# Fitting a minibinder to 5-formyltetrahydrofolate cyclo-ligase

How can a small helical protein cover a greasy patch while accommodating the charged and polar groups beside it? This site on 5-formyltetrahydrofolate cyclo-ligase mixes all of these, and although burying hydrocarbon is generally favorable, taking water away from a charge is costly.

Target sequence: MENDKITDVSIYIAGLQATYRPAPDARHTTHWFSTDEVYTAIKNLDPSASITKEQVFLAMIDAGFKFQNRPGASGCDFRWMLQERNQ

Starting binder, 75 residues: SAFLERIQSEAAELLRRAMKGGLTVEEVEEIIEELEDLLEEAEEAGDIQAVEYVKEFISFARDHLERKKAAEAAQ

Predicted starting complex, target first:
């Protein structure tokens, strides 16, 4: 089985998209999640998920989310830019 | 910028390749070398965001490599 664990994670990321869309930039971002926070959210919803943080990272990229340095950080503080869906 | 977008796209493709099943440890190490070449390209361009972005991909690829080594040692 090739890449099936990445495919499995993409199902959880699709669930995230029910509430959040990929924000196009910082100005449209309502939530700044780290990769660890996304991973933890998945494990909270499904503790039996066999996932790794690198799988979560790539699945977020494949779903169209942008990973950007959060404004105002004194160093690099890369976070996912999530925009809560309107209405 | 167009440069940052290209670097991001190339780094993502390299990580995707590294995480494919069926690769040997050596094959994953070769992909990490390609990521390190991307890092050098970003450094030469002076694009600090691209540099830090590629470093994140290298970090994840190395975590994957270590998991692969551990899995293969355990059978």
């Amino acid at each position: 089985m090739e890449n099936d664990k990445i495919t499995d994670v993409s199902i959880y990321i699709a669930g995230l998209q029910a509430t959040y869309r990929p924000a196009p930039d910082a100005r449209h971002t309502t939530h700044w999640f780290s990769t660890d926070e996304v991973y933890t959210a998945i494990k909270n919803l499904d503790p039996s998920a066999s996932i790794t943080k690198e799988q979560v990272f790539l699945a977020m990229i494949d779903a169209g989310f942008k990973f950007q340095n959060r404004p105002g950080a004194s160093g690099c503080d890369f976070r996912w830019m999530l925009q809560e869906r309107n209405q | 910028s167009a440069f940052l977008e290209r670097i991001q796209s190339e780094a993502a493709e390299l990580l995707r390749r590294a995480m494919k099943g069926g690769l040997t440890v050596e094959e994953v190490e070769e992909i990490i070398e390609e990521l390190e070449d991307l890092l050098e390209e970003a450094e030469e361009a002076g694009d600090i965001q691209a540099v830090e972005y590629v470093k994140e991909f290298i970090s994840f690829a190395r975590d994957h490599l270590e998991r692969k080594k551990a899995a293969e040692a355990a059978q």

All structures and binding changes described here come from computation, and none has been measured. Each step mutates the working design, the best variant so far, and is compared with it. Mutations carry forward only where stated.

## Step 1

What does Y53F, which removes a hydroxyl from binder helix 3, do?

Prediction: The modelled interaction gets weaker. Binder Tyr53 rests against target Phe67 and Phe78, whereas phenylalanine meets target Phe57 and Phe67. Binder Gln49 picks up target Phe78, and the binder's own Phe57 leaves target Ile61. This rearranged packing may fit less well.

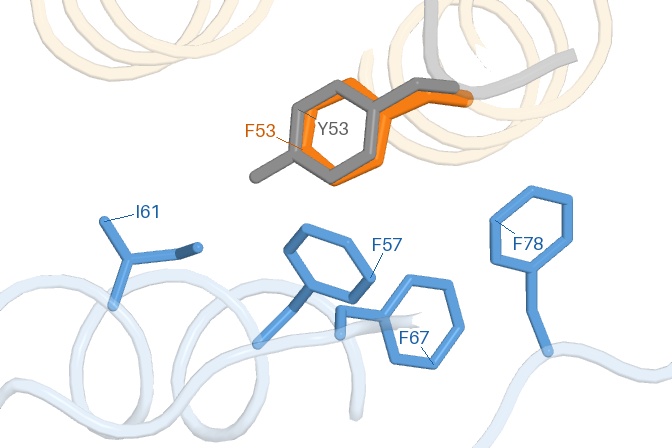
Y53F near target Phe57, Ile61, Phe67 and Phe78, with the old side chain gray, the new one orange and target residues blue. These views use one predicted model apiece and draw its polar contacts as dashes; a bond that most other predictions lack is treated as absent in the text.

## Step 2

How does L15I, an exchange of isomers in helix 1, fare?

Prediction: It is expected to be deleterious. Binder Leu15 lies against target Leu58, and the variant cannot be placed reliably. Branching closer to the backbone may spoil that fit.

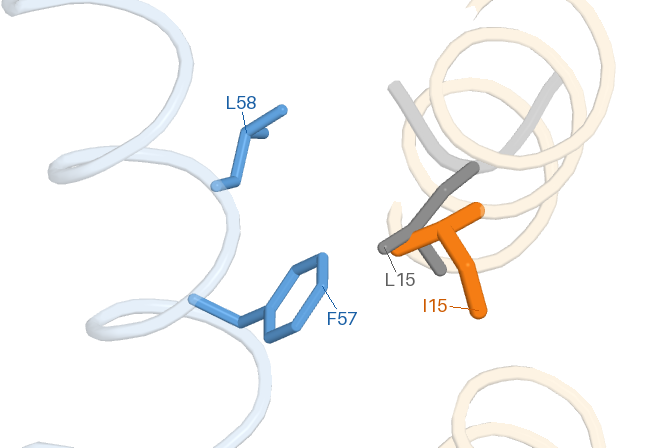
L15I beside target Phe57 and Leu58.

## Step 3

What follows from R67L in helix 3?

Prediction: The modelled interaction gets much weaker. Binder Arg67 leans on target Thr52 and forms a salt bridge with target Glu54. The variant's binding geometry is uncertain, but leucine cannot pair with a carboxylate, which is a likely cause.

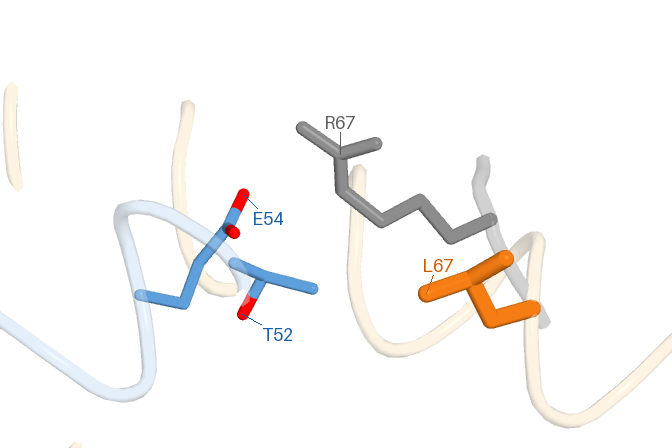
R67L with target Thr52 and Glu54.

## Step 4

Does M19V, which shortens a helix 1 side chain, change anything?

Prediction: The mutation is computed to be roughly neutral. Binder Met19 spans target Glu54, Gln55 and Leu58, while valine reaches only Glu54. Binder Asp63 also ceases to sit near the like charge of target Glu54, perhaps offsetting the lost packing.

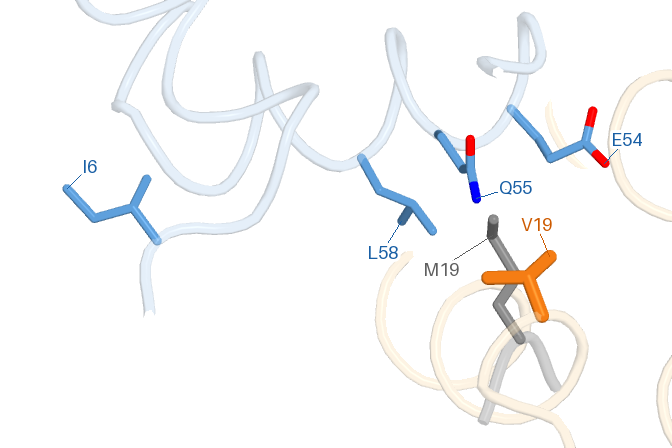
M19V among target Ile6, Glu54, Gln55 and Leu58.

## Step 5

What happens when helix 3 takes E52R and F60Q together?

Prediction: The pair is predicted to be strongly deleterious. Binder Glu52 touches target Cys76, and binder Phe60 nestles among target Thr35, Lys53, Glu54 and Phe57. No dependable arrangement emerges for the variant. The charge reversal, the polar replacement of a ring, or both could be responsible.

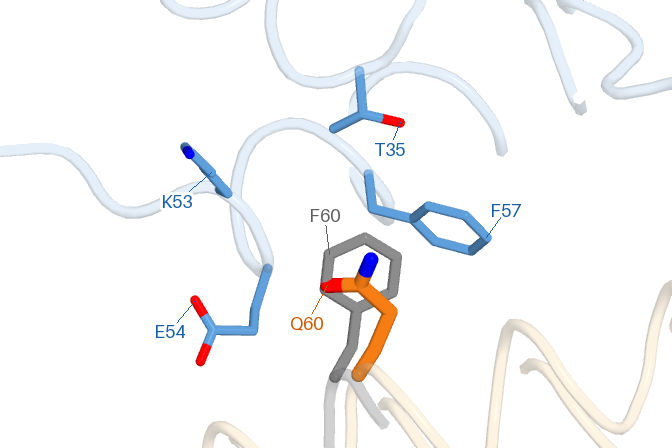
F60Q amid target Thr35, Lys53, Glu54 and Phe57.

## Step 6

How does the complex respond to R16E, a charge reversal in helix 1?

Prediction: A far weaker modelled interaction results. Binder Arg16 lies along target Leu58 and makes a salt bridge to target Asp62. Glutamate would probably turn that attraction into repulsion, though the variant's placement is too uncertain to show it.

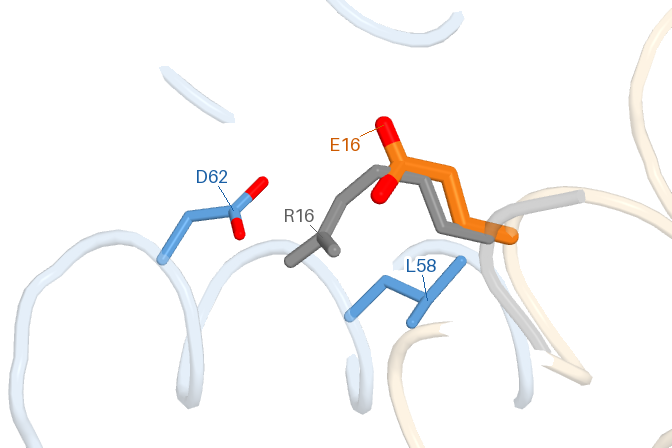
R16E near target Leu58 and Asp62.

## Step 7

What is the joint effect of Q8N and M19R in helix 1?

Prediction: Together they weaken the modelled interaction greatly. Binder Gln8 only grazes target Phe67 and Gln68, whereas binder Met19 covers target Glu54, Gln55 and Leu58. That makes M19R the likelier cause, but the variant has no trustworthy pose and this step cannot separate the mutations.

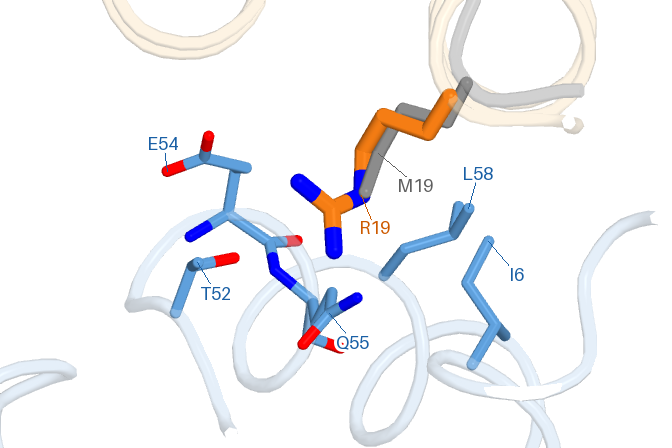
M19R, laid onto the earlier design's pose, with target Glu54, Gln55 and Leu58.

## Step 8

What comes of A12G, which removes a methyl group from helix 1?

Prediction: The change is predicted to be deleterious. Binder Ala12 sits against target Ile61, while glycine merely brushes target Leu58. The cost may combine lost hydrophobic contact with glycine's low helix propensity.

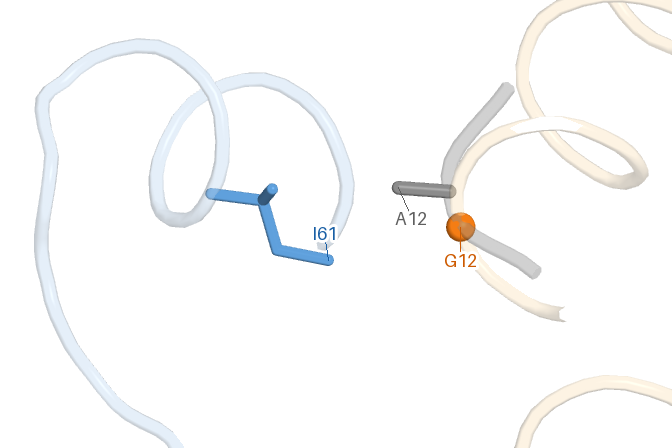
A12G next to target Ile61.

## Step 9

How does F57L in binder helix 3 turn out?

Prediction: The modelled interaction gets much stronger, and F57L joins the working design. Binder Phe57 contacts target Phe57 and Ile61, whereas leucine keeps only target Phe57. The contacts alone do not explain the gain, but a smaller hydrophobic side chain may let the helix settle more comfortably.

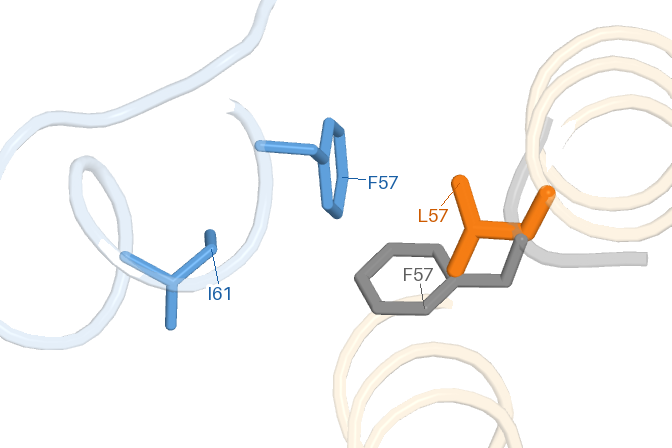
Binder F57L facing target Phe57 and Ile61.

## Step 10

With binder Leu57 in place, what does Y53F do?

Prediction: Once again the computed interaction weakens. Phenylalanine retains tyrosine's contacts with target Phe67 and Phe78 and adds target Phe57, so lost packing partners cannot account for the result. That also cautions against blaming step 1 simply on the ring leaving target Phe78.

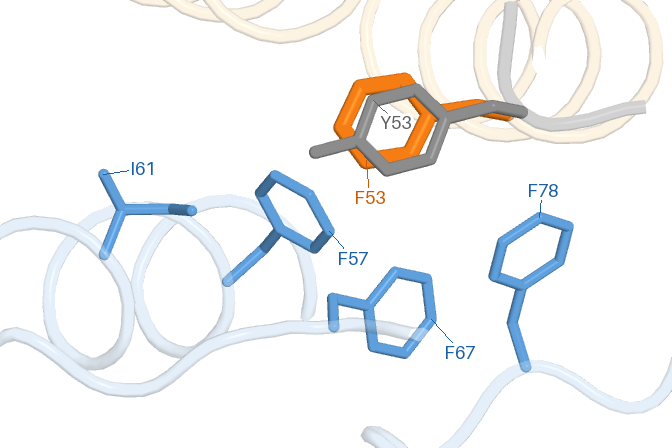
Y53F with target Phe57, Ile61, Phe67 and Phe78.

## Step 11

What results from combining L57Y and R67S in helix 3?

Prediction: The combination is expected to be severely deleterious. Tyrosine keeps target Phe57 and adds Ile61, but serine gives up arginine's hold on target Thr52 and Glu54. Binder Glu52 moves from target Cys76 to Phe78, which binder Tyr53 releases. Steps 3 and 9 suggest that both the missing salt bridge and the restored ring may contribute.

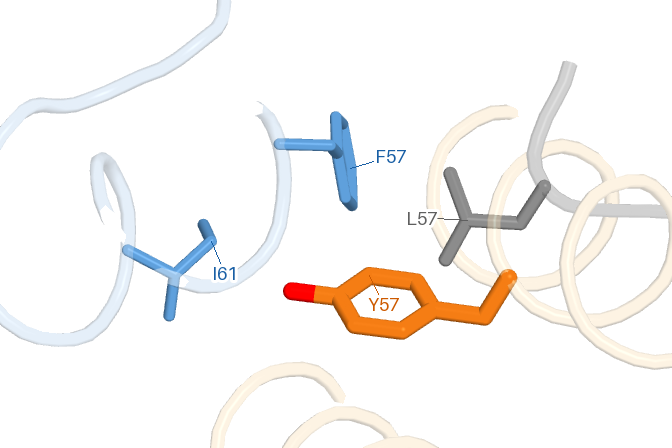
L57Y beside target Phe57 and Ile61.

## Step 12

What if Y53L and F60L replace two helix 3 rings with leucines?

Prediction: The pair is predicted to be beneficial, and both enter the working design. Binder Leu53 preserves packing with target Phe67 and Phe78. Binder Leu60 keeps target Lys53, Glu54 and Phe57 but lets go of Thr35.

Elsewhere, binder Gln8 gains a hydrogen bond to the backbone of target Phe67, binder Leu15 trades target Phe57 for Glu54, and binder Asp63 no longer lies near that acid. Smaller side chains may allow better seating overall, although neither mutation can be credited alone.

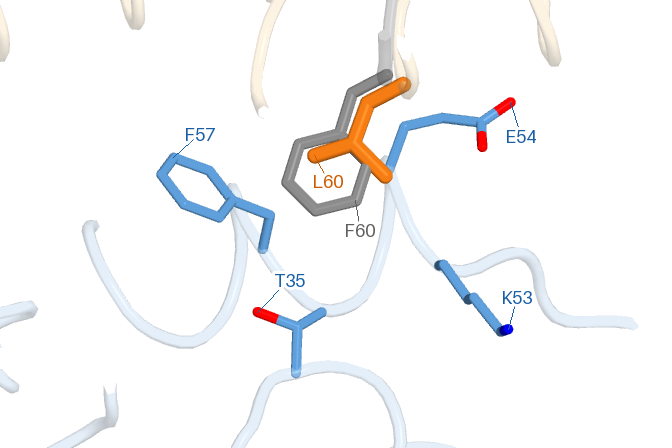
F60L among target Thr35, Lys53, Glu54 and Phe57.

## Step 13

How do K20Y, in a binder loop, and E52G, in helix 3, fare together?

Prediction: They make the modelled interaction weaker. Binder Lys20 has no lasting partner, while tyrosine hydrogen-bonds to target Gln55. Glycine loses glutamate's contact with target Cys76 and only skims target Phe67 and Phe78.

The binder also shifts. Its Gln8 swaps the hydrogen bond to target Phe67 for packing against Ile61. Its Gln49 stops packing against target Asn69 and Cys76, instead touching Gln68 and bonding to the Asn69 backbone. The new contacts apparently fail to repay the losses.

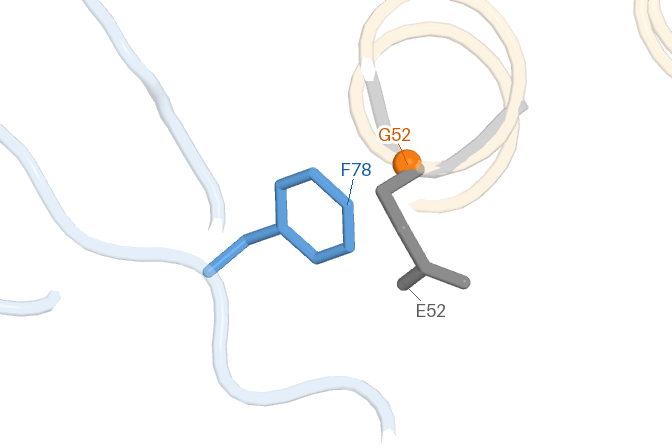
E52G near target Phe78, with the old binder laid onto the new pose.

## Step 14

What does E52G do by itself?

Prediction: Alone, it is also computed to be deleterious. Contact with target Cys76 gives way to a faint touch on target Phe78. Binder Gln49 loses Cys76 too, and binder Gln8 and Leu53 both lose target Phe67.

In exchange, binder Gln8 meets target Ile61, while binder Gln49 and Glu56 hydrogen-bond to the target's Asn69 backbone and Thr35, respectively. Glycine probably costs both packing and helix stability, and could explain step 13 without any harm from K20Y.

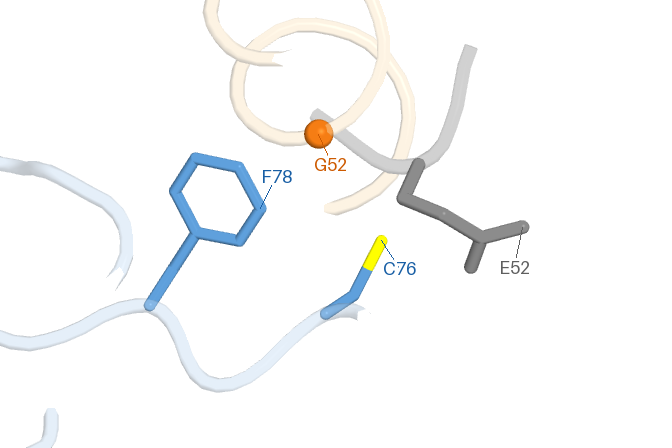
E52G beside target Cys76 and Phe78.

## Step 15

What is the effect of R67K, which keeps a positive charge in helix 3?

Prediction: The modelled interaction becomes weaker. Lysine retains both the packing against target Thr52 and the salt bridge with target Glu54, so the contacts offer no clear reason. Arginine's broad, flat guanidinium group may engage the carboxylate with better geometry.

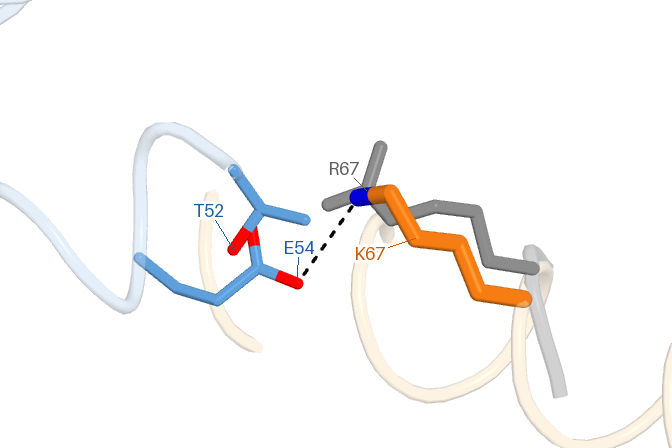
R67K facing target Thr52 and Glu54.

## Step 16

What happens with M19Q in helix 1 plus I48D in helix 3?

Prediction: This pairing is predicted to be deleterious. Glutamine keeps methionine's contacts with target Glu54 and Leu58 but drops Gln55. Binder residue 48 hardly reaches target Cys76 before or after. Both mutations replace hydrophobic side chains with polar ones, and either could carry the cost.

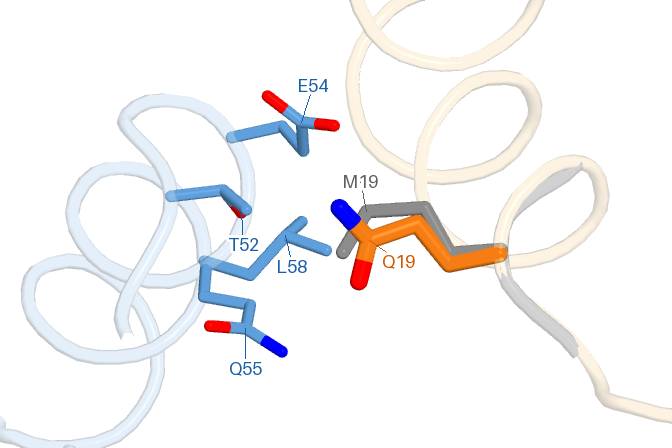
M19Q with target Thr52, Glu54, Gln55 and Leu58.

## Step 17

Where does L57V, a further trim in helix 3, lead?

Prediction: The computed interaction weakens sharply. Valine still touches target Phe57, but binder Gln8 loses its hydrogen bond to target Phe67, and binder Gln49 leaves target Asn69 and Cys76. Binder Gln8, Glu52 and Glu56 gain contacts with target Ile61, Phe78 and Thr35, respectively. Valine may be too short, or too poor a helix former, to seat the binder as leucine does.

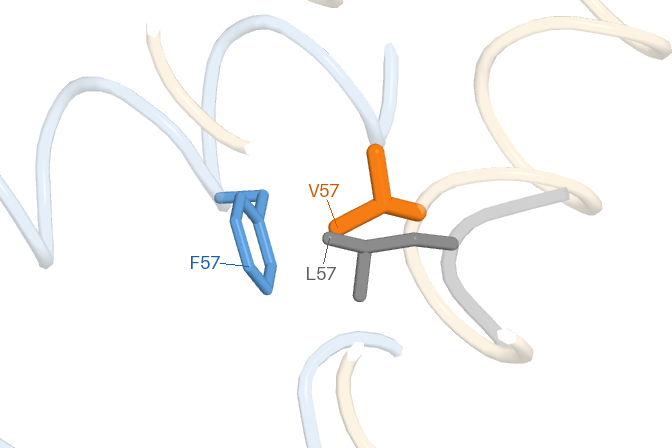
L57V against target Phe57.

## Step 18

How does M19R in helix 1 behave on its own?

Prediction: It is expected to be strongly deleterious, enough to account for step 7. Arginine keeps target Glu54 and Gln55 but loses Leu58, and binder His64 parts from target Glu54. Valine also loses target Leu58 in step 4 with little effect, so the likelier problem is accommodating a long, charged side chain here.

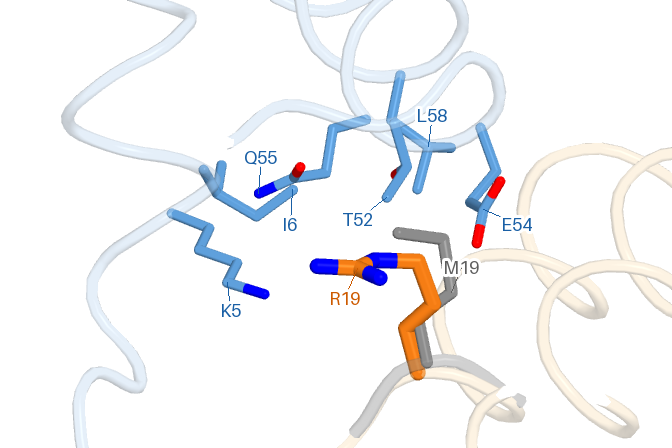
M19R among target Lys5, Ile6, Glu54, Gln55 and Leu58.

## The resulting design

The best design overall carries F57L from step 9 with Y53L and F60L from step 12. Its modelled interaction is much stronger than that of the starting binder, and its interface is predicted with confidence.

Final sequence: SAFLERIQSEAAELLRRAMKGGLTVEEVEEIIEELEDLLEEAEEAGDIQAVELVKELISLARDHLERKKAAEAAQ

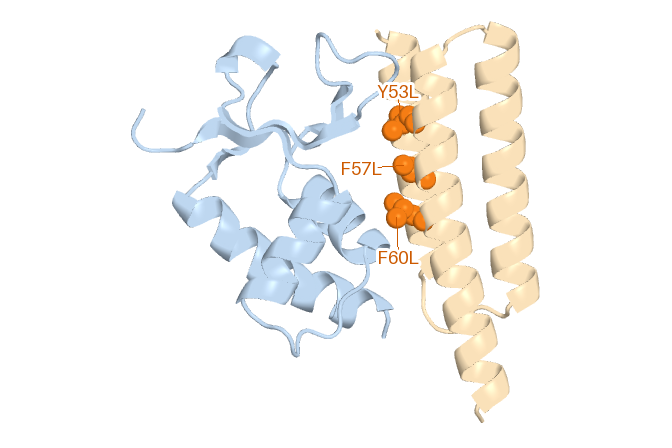
The final complex, with the target pale blue, the binder pale orange and the side chains changed by Y53L, F57L and F60L as orange spheres.

## What this target wants

The predictions favor medium-sized hydrophobic side chains on binder helix 3, with Leu53 against target Phe67 and Phe78, and binder Leu57 and Leu60 against target Phe57. The evidence is clearest at binder position 57, where leucine far outperforms both phenylalanine and valine. The other leucines are supported only as a pair.

Around this core, the predictions favor arginines at binder positions 16 and 67, paired with target Asp62 and Glu54, respectively. Even lysine falls short at 67. They also favor keeping binder Ala12, Leu15 and Glu52, along with a nonpolar residue, methionine or valine, at 19.

The modelled results argue against breaking either salt bridge, and against giving the binder glycine at 12 or 52, isoleucine at 15, arginine at 19 or phenylalanine at 53. At this site, a side chain's shape appears to matter more than how many neighbors it touches.